# Nanobody mutations against YoeB

The target is the putative mRNA interferase YoeB.

Target sequence: MSKWNIKFTKNGADDLNYWRDTDKKKFERVRQLLHSIEADPLTGIGKPERLRHHKDPALYSRRIDQSHRMIYSIQNGEIIIYAARYHYGDK

Starting nanobody, numbered sequentially along the chain: EVQLVESGGGLVQPGGSLRLSCAASGFTFSDFNMHWVRQAPGKGLEWIGRINGVGLDYYAPSLKSLVTISRDNSKNTLYLQMNSLRAEDTATYYCVRNTAGGSADGRFHWGQGTTVTVSS

Predicted structure:
């Protein structure tokens, strides 16, 4: 039973609903990434990366596909999902 | 204070179905992952699954096809739907709120449980 609580910004929740409503395969990929992030936000599937030009908070990404990434932070023992569409935080 | 109160347990025949409820209070329900955990008589704790604040549910592999977790954030209520029940599903079922992280509320919170007995 993972200790990592997970929250979603409005944009993060909206992106999740977009995949649920439009693309079953991408939605399943996003679900698997979230499962991996909740188990361990720093390791796992989707090539976890720290986005070097983002601080306060530090941002991390997981690859959904070539065009889309999941963007999240870790704050006070909790995970916050900011986005699950588009290619944020290229650097 | 955090309170979790399970209900809906009881006696059910093999092959039957049952829906458990958990009424939550004392915290912002939609901010927390919620879990169902069970304990069969004389056995250890078995994690059934979890659901996050936006309704994505995950399950122990052995139970994935037998149970469904859902939540209604407007009613502060967590649910467990169980189908095709077998004698091995006899257990006390617990509603569990995830830790908050940090030092302010860093523990899991447990309900008192509701007992399900599957017997002919």
């Amino acid at each position: 039973m993972s200790k990592w609580n997970i929250k979603f910004t409005k944009n993060g929740a909206d992106d999740l609903n977009y995949w649920r409503d439009t693309d079953k395969k991408k939605f399943e990929r996003v679900r698997q990434l979230l499962h991996s992030i909740e188990a361990d936000p720093l390791t796992g599937i989707g090539k976890p990366e720290r986005l070097r030009h983002h601080k306060d908070p530090a941002l991390y990404s997981r690859r959904i596909d070539q065009s889309h990434r999941m963007i999240y932070s870790i704050q006070n023992g909790e995970i916050i999902i900011y986005a699950a569409r588009y290619h944020y935080g290229d650097k | 204070e955090v309170q979790l109160v399970e209900s809906g347990g009881g006696l059910v025949q093999p092959g039957g179905s049952l829906r458990l409820s958990c009424a939550a209070s004392g915290f912002t329900f939609s901010d927390f992952n919620m879990h169902w955990v069970r304990q069969a008589p004389g056995k250890g704790l078995e994690w059934i699954g979890r659901i996050n604040g936006v309704g994505l549910d995950y399950y122990a592999p052995s139970l994935k096809s037998l149970v469904t977790i859902s939540r209604d954030n407007s009613k502060n209520t967590l649910y467990l739907q169980m189908n095709s029940l077998r004698a091995e599903d006899t257990a006390t079922y617990y509603c569990v709120r995830n830790t908050a992280g940090g030092s302010a509320d860093g523990r899991f919170h447990w309900g008192q449980g509701t007992t399900v007995t599957v017997s002919s």

All structures and binding outcomes here are computed predictions, not measurements.

## R50T

The R50T variant loses much predicted binding strength against the starting design, which remains the template until a variant improves on it. In CDR2, binder Arg50 forms a salt bridge with target Glu38 and a hydrogen bond with target His35. Short, neutral threonine probably replaces neither, and the variant has no reliable pose.

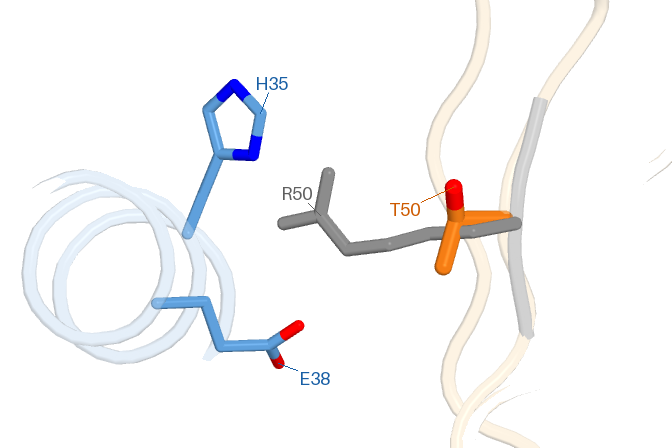
R50T on the template's pose, with the old side chain gray, the new one orange, and target His35 and Glu38 blue. Dashes in these pictures mark polar contacts in a single prediction; the description keeps to bonds found in a majority of the models.

## R50K

The R50K variant is predicted to bind far less tightly than the template. Lysine keeps the positive charge, yet no convincing complex emerges. This suggests that engaging target Glu38 and His35 takes the reach and multiple hydrogen-bond donors of arginine.

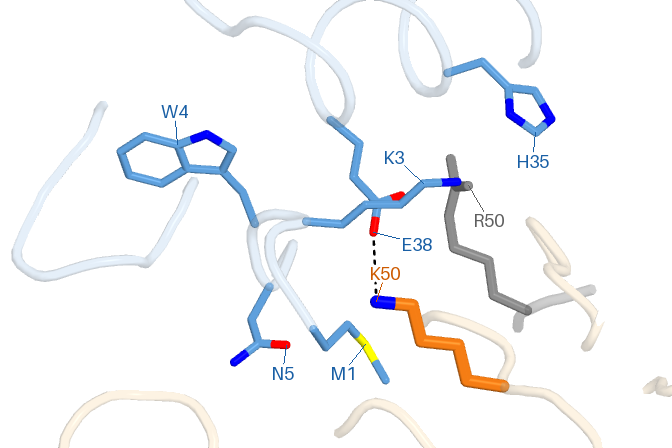
R50K with target His35, Glu38 and nearby N-terminal residues.

## D31P

D31P probably leaves the binder much weaker, according to the prediction. In CDR1, Asp31 rests against target Lys7 and hydrogen-bonds through its backbone to target Asn5. Proline restricts backbone geometry and may disturb that bond, though the variant's placement is uncertain.

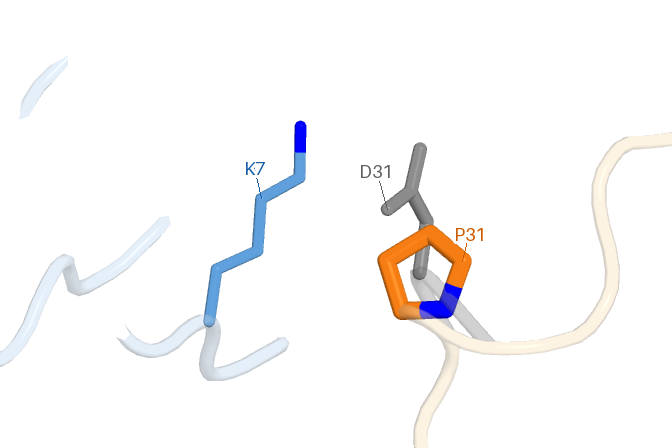
D31P on the template's pose, beside target Lys7.

## N98L

N98L makes predicted binding far worse. Asn98 in CDR3 hydrogen-bonds to the backbone of target Lys3 and lies against target Asn5. Leucine is similar in size, but its side chain cannot hydrogen-bond, which may explain why no dependable pose is found.

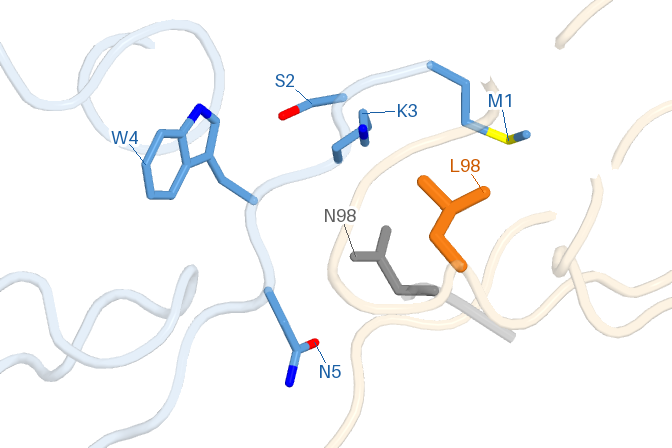
N98L on the template's pose, with target Met1 through Asn5.

## F32T

With F32T, the modeled binder holds the target much less firmly. Phe32 in CDR1 only grazes target Asn5, so direct contacts do not explain the loss, and the variant cannot be placed reliably. The ring may support the loop's shape.

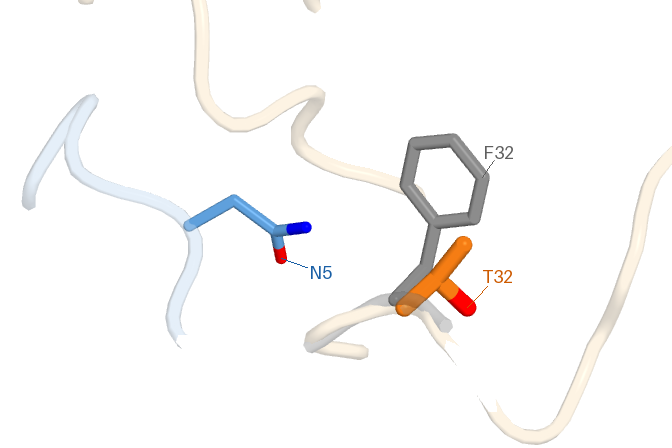
F32T on the template's pose, near target Asn5.

## Y58H

When Y58H is present, the binder's hold is expected to loosen sharply. Tyr58 in CDR2 hydrogen-bonds to the backbone of target Arg31 and leans on target His35. The smaller histidine may not span both partners, although its own contacts remain unresolved.

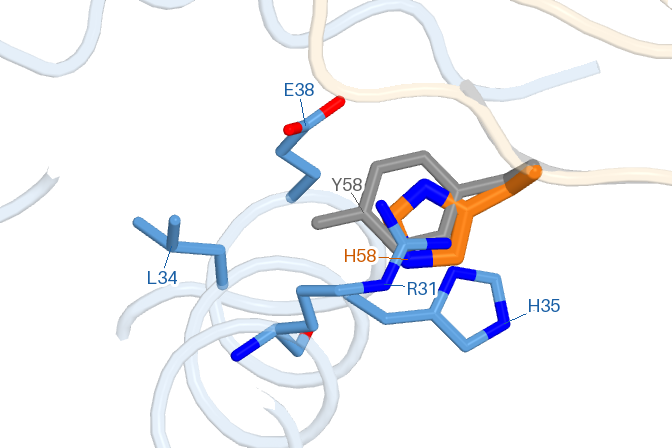
Y58H on the template's pose, with target Arg31, Leu34, His35 and Glu38.

## N52F

The modeled interaction of the N52F variant gains greatly in strength over the template. Asn52 in CDR2 touches Ile6 and Phe8 on a target strand. Phenylalanine keeps both contacts and also reaches Leu34 and Glu38 on a target helix. Its ring plausibly fills a largely hydrophobic space between strand and helix that the small, polar amide leaves open. This variant becomes the template.

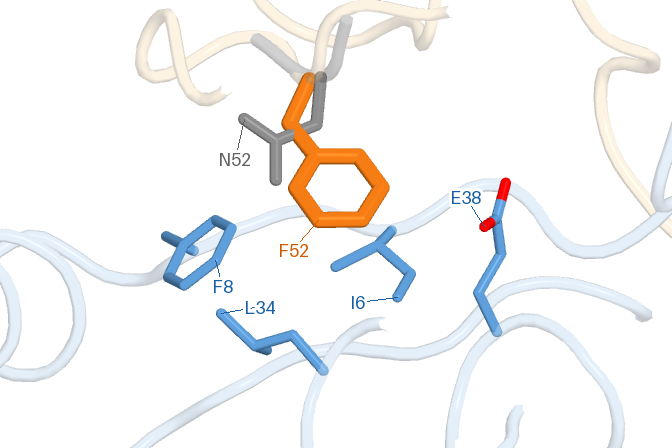
N52F among target Ile6, Phe8, Leu34 and Glu38.

## N98M

The N98M variant is computed to bind far less tightly than the new template, and it lacks a credible pose. Methionine is more flexible than leucine, but it too lacks the amide that links binder Asn98 to the backbone of target Lys3. Flexibility apparently cannot compensate.

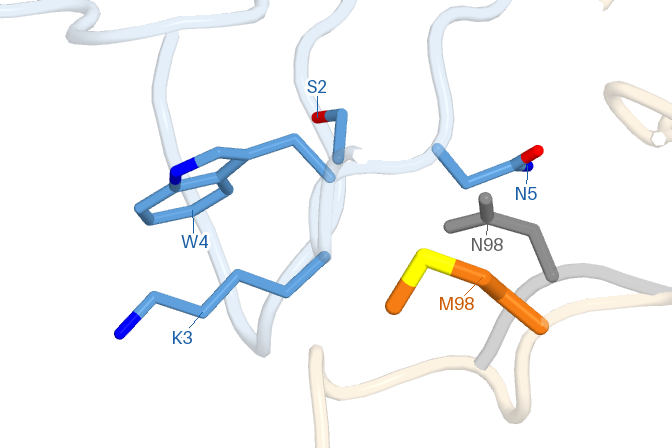
N98M with target Ser2 through Asn5.

## F32N

F32N is likely to leave the binder with much lower predicted affinity. The light touch of binder Phe32 on target Asn5 again explains little, and the new pose is uncertain. Two smaller polar replacements now fare poorly, consistent with a structural role for the ring.

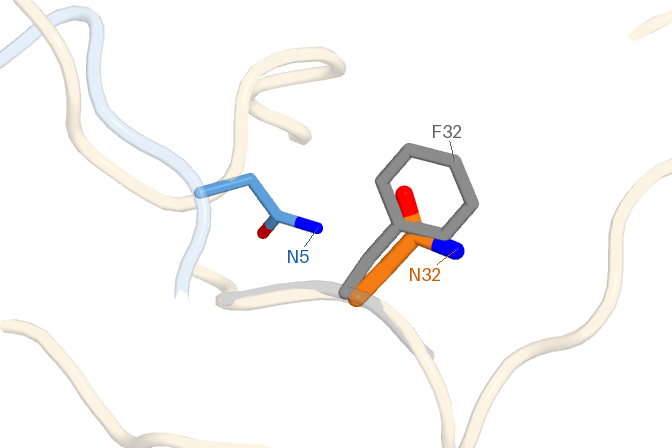
F32N on the template's pose, near target Asn5.

## D57Q

D57Q makes the nanobody a far worse binder in the prediction. In this template, CDR2 Asp57 hydrogen-bonds to target Arg31 through its backbone, which glutamine could also do. The starting design shows a salt bridge between the pair, so the lost charge may matter, but there is no trustworthy pose to confirm this.

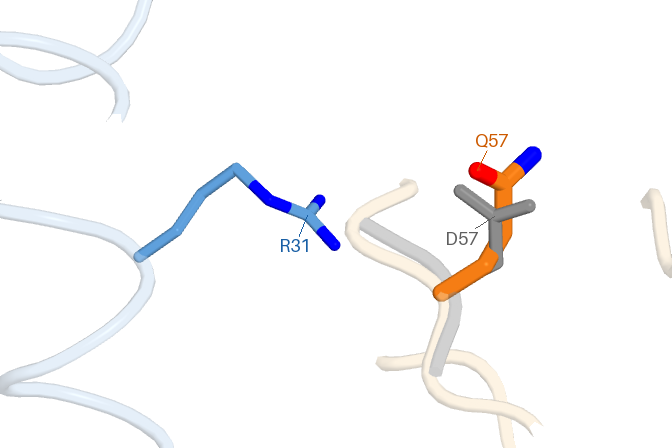
D57Q on the template's pose, beside target Arg31.

## G101Y

With G101Y, the binder is predicted to grip much less firmly. Gly101 in CDR3 just brushes target Asn76, Gly77 and Glu78. Tyrosine instead meets target Lys10, and the binder shifts. Framework Val37 and Trp110 lose contact with target Met1, and binder Thr99 loses its hydrogen bond to the backbone of target Lys3. These losses seem to outweigh the new contact.

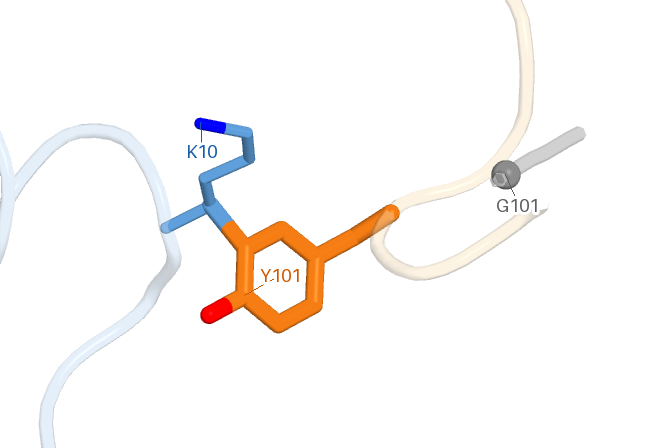
G101Y beside target Lys10, with the template laid onto the variant's pose.

## F52V

Once F52V is present, the predicted hold loosens greatly, with no well-defined pose. Valine is hydrophobic but probably too short to bridge from target Ile6 and Phe8 to Leu34 and Glu38 as binder Phe52 does. Together with the asparagine result, this suggests that size matters here.

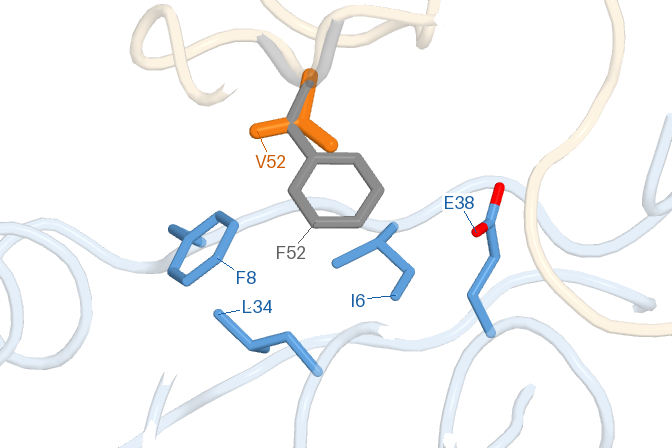
F52V on the template's pose, among target Ile6, Phe8, Leu34 and Glu38.

## L56P

The computed interaction of the L56P variant falls far below the template's in strength. Leu56 in CDR2 sits against Phe27 and Arg31 on a target helix. Proline has less reach and may bend the loop that also carries Phe52, though the resulting arrangement is unclear.

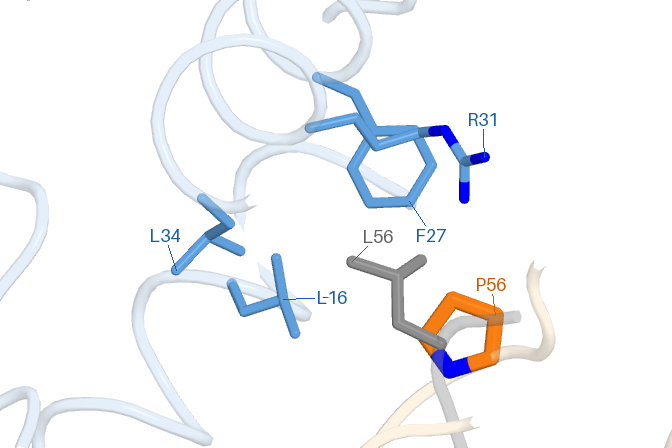
L56P on the template's pose, with target Leu16, Phe27, Arg31 and Leu34.

## N98F

The N98F variant is expected to bind far less tightly than the template. Like leucine and methionine, phenylalanine yields no reliable pose and cannot make the side-chain hydrogen bond to the backbone of target Lys3. The shared result across different shapes points to the missing amide.

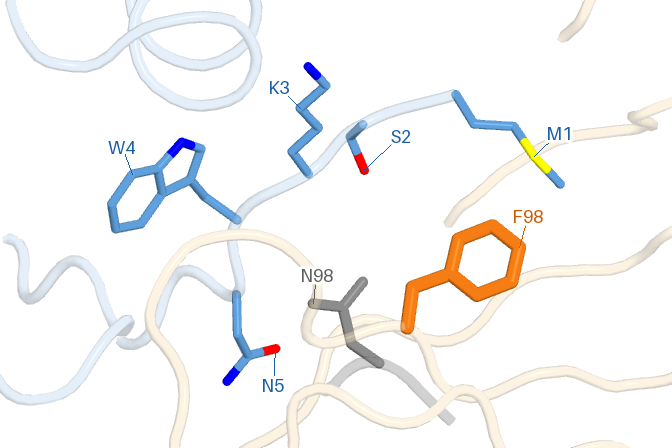
N98F with target Met1 through Asn5.

## R50N

By prediction, R50N leaves the binder attached much more loosely, with its placement in doubt. Asparagine can hydrogen-bond, but has neither the charge nor the length with which binder Arg50 engages target Glu38. Taken with threonine and lysine, it suggests a specific need for arginine.

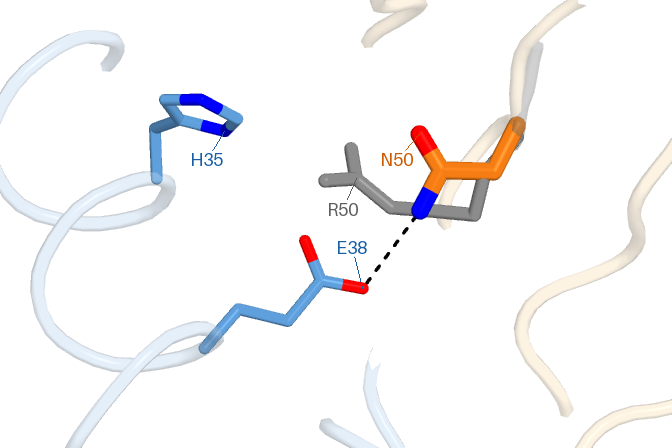
R50N with target His35 and Glu38.

## N33R

N33R makes modeled binding far worse. In CDR1, Asn33 hydrogen-bonds to the backbone of target Trp4 and Ile6. It also lies against target Asn5 and bonds to it through its own backbone. Arginine is probably too long for such a close fit, and no convincing complex results.

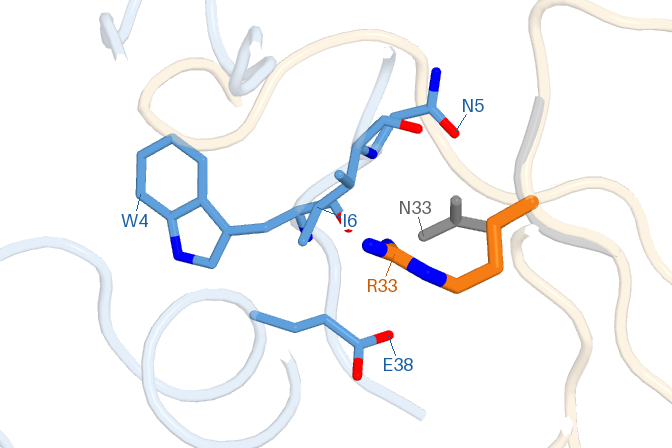
N33R on the template's pose, with target Trp4, Asn5, Ile6 and Glu38.

## S103G

With S103G, the binder is predicted to hold the target more firmly. Neither serine nor glycine at this CDR3 position touches the target consistently, so contacts do not explain the gain. Glycine may let the loop adopt a more favorable turn. The template now carries N52F+S103G.

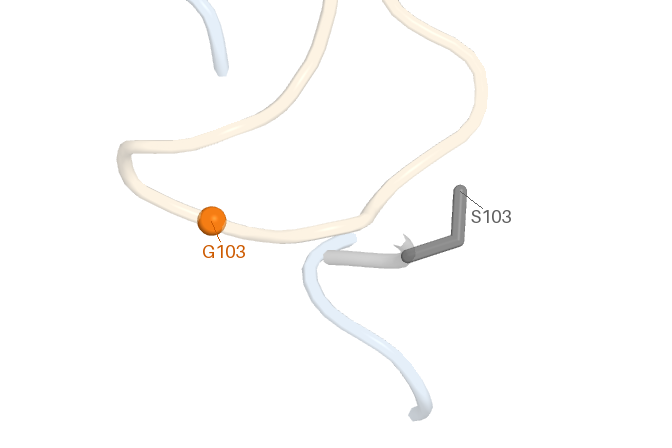
S103G, with the previous template laid onto the variant's pose and no target residue close enough to draw.

## N33G

With N33G in place, the binder's hold is expected to loosen. Glycine keeps the backbone hydrogen bond to target Asn5 but gives up the packing there and the bonds to target Trp4 and Ile6. Binder Asn98 trades its bond to the backbone of target Lys3 for one to Asn5, and binder Tyr58 loses a hydrogen bond to target His35. Asparagine appears to fit where glycine offers too little and arginine too much.

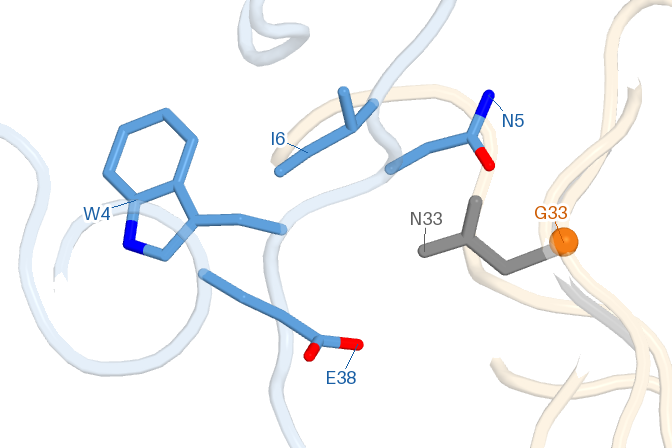
N33G with target Trp4, Asn5, Ile6 and Glu38.

## G106E

The interaction made by the G106E variant loses predicted strength against the template. Neither residue at this CDR3 position makes a lasting target contact, which leaves the cause open. Glutamate may restrict the loop or add an unfavorable charge.

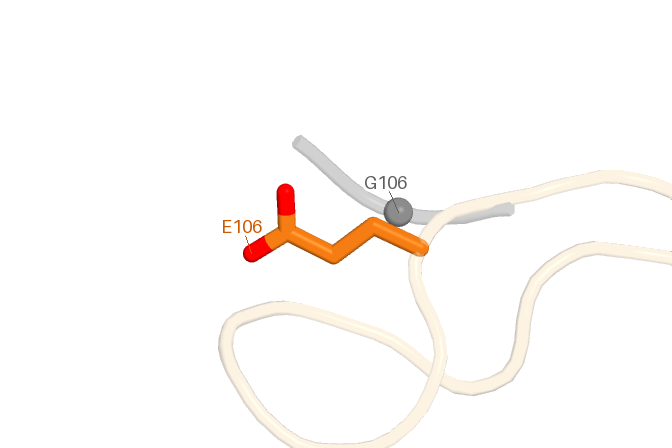
G106E, with no target residue close enough to draw.

## The N52F+S103G design

The best design overall carries N52F+S103G. It is predicted to bind far better than the start, and its modeled interface is moderately confident.

Final sequence: EVQLVESGGGLVQPGGSLRLSCAASGFTFSDFNMHWVRQAPGKGLEWIGRIFGVGLDYYAPSLKSLVTISRDNSKNTLYLQMNSLRAEDTATYYCVRNTAGGGADGRFHWGQGTTVTVSS

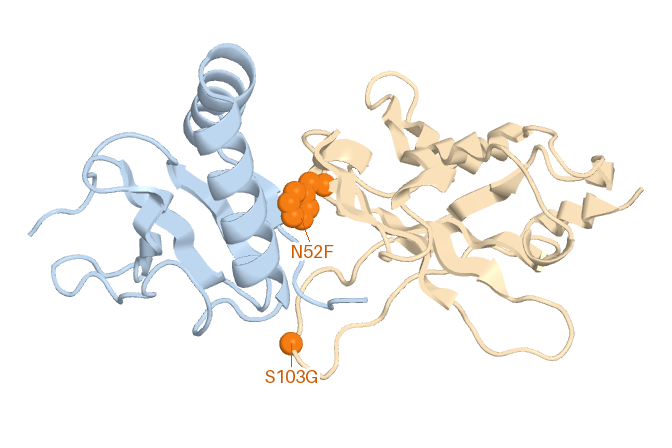
The whole complex, with the target pale blue, the binder pale orange and the N52F+S103G positions as orange spheres.

## What YoeB wants from a binder

The predictions favor a large hydrophobic ring at binder position 52, spanning target Ile6, Phe8, Leu34 and Glu38. Nearby, nonpolar Val54 covers target Phe8 and Leu16, and Leu56 covers target Phe27 and Arg31. Elsewhere in CDR2, they favor arginine at 50 for the salt bridge to target Glu38, aspartate at 57 beside target Arg31, and tyrosine at 58 against target His35.

Along the target's N-terminal segment, the preference is for compact amides: binder Asn33 and Asn98 hydrogen-bond to the target backbone, with further bonds from Asp31 and Thr99. Binder His35, Val37, Trp47, Val96, Phe108 and Trp110 form a largely hydrophobic pocket for target Met1, while binder Gly102 pairs backbone to backbone with target Asn76.

The predictions also favor Phe32 and glycines at 101, 103 and 106 in the binder, perhaps for loop shape. They disfavor proline at 31 or 56, hydrophobic replacements at 98, large size changes at 33, and substitutions that preserve only a general property, such as charge in R50K or hydrophobicity in F52V.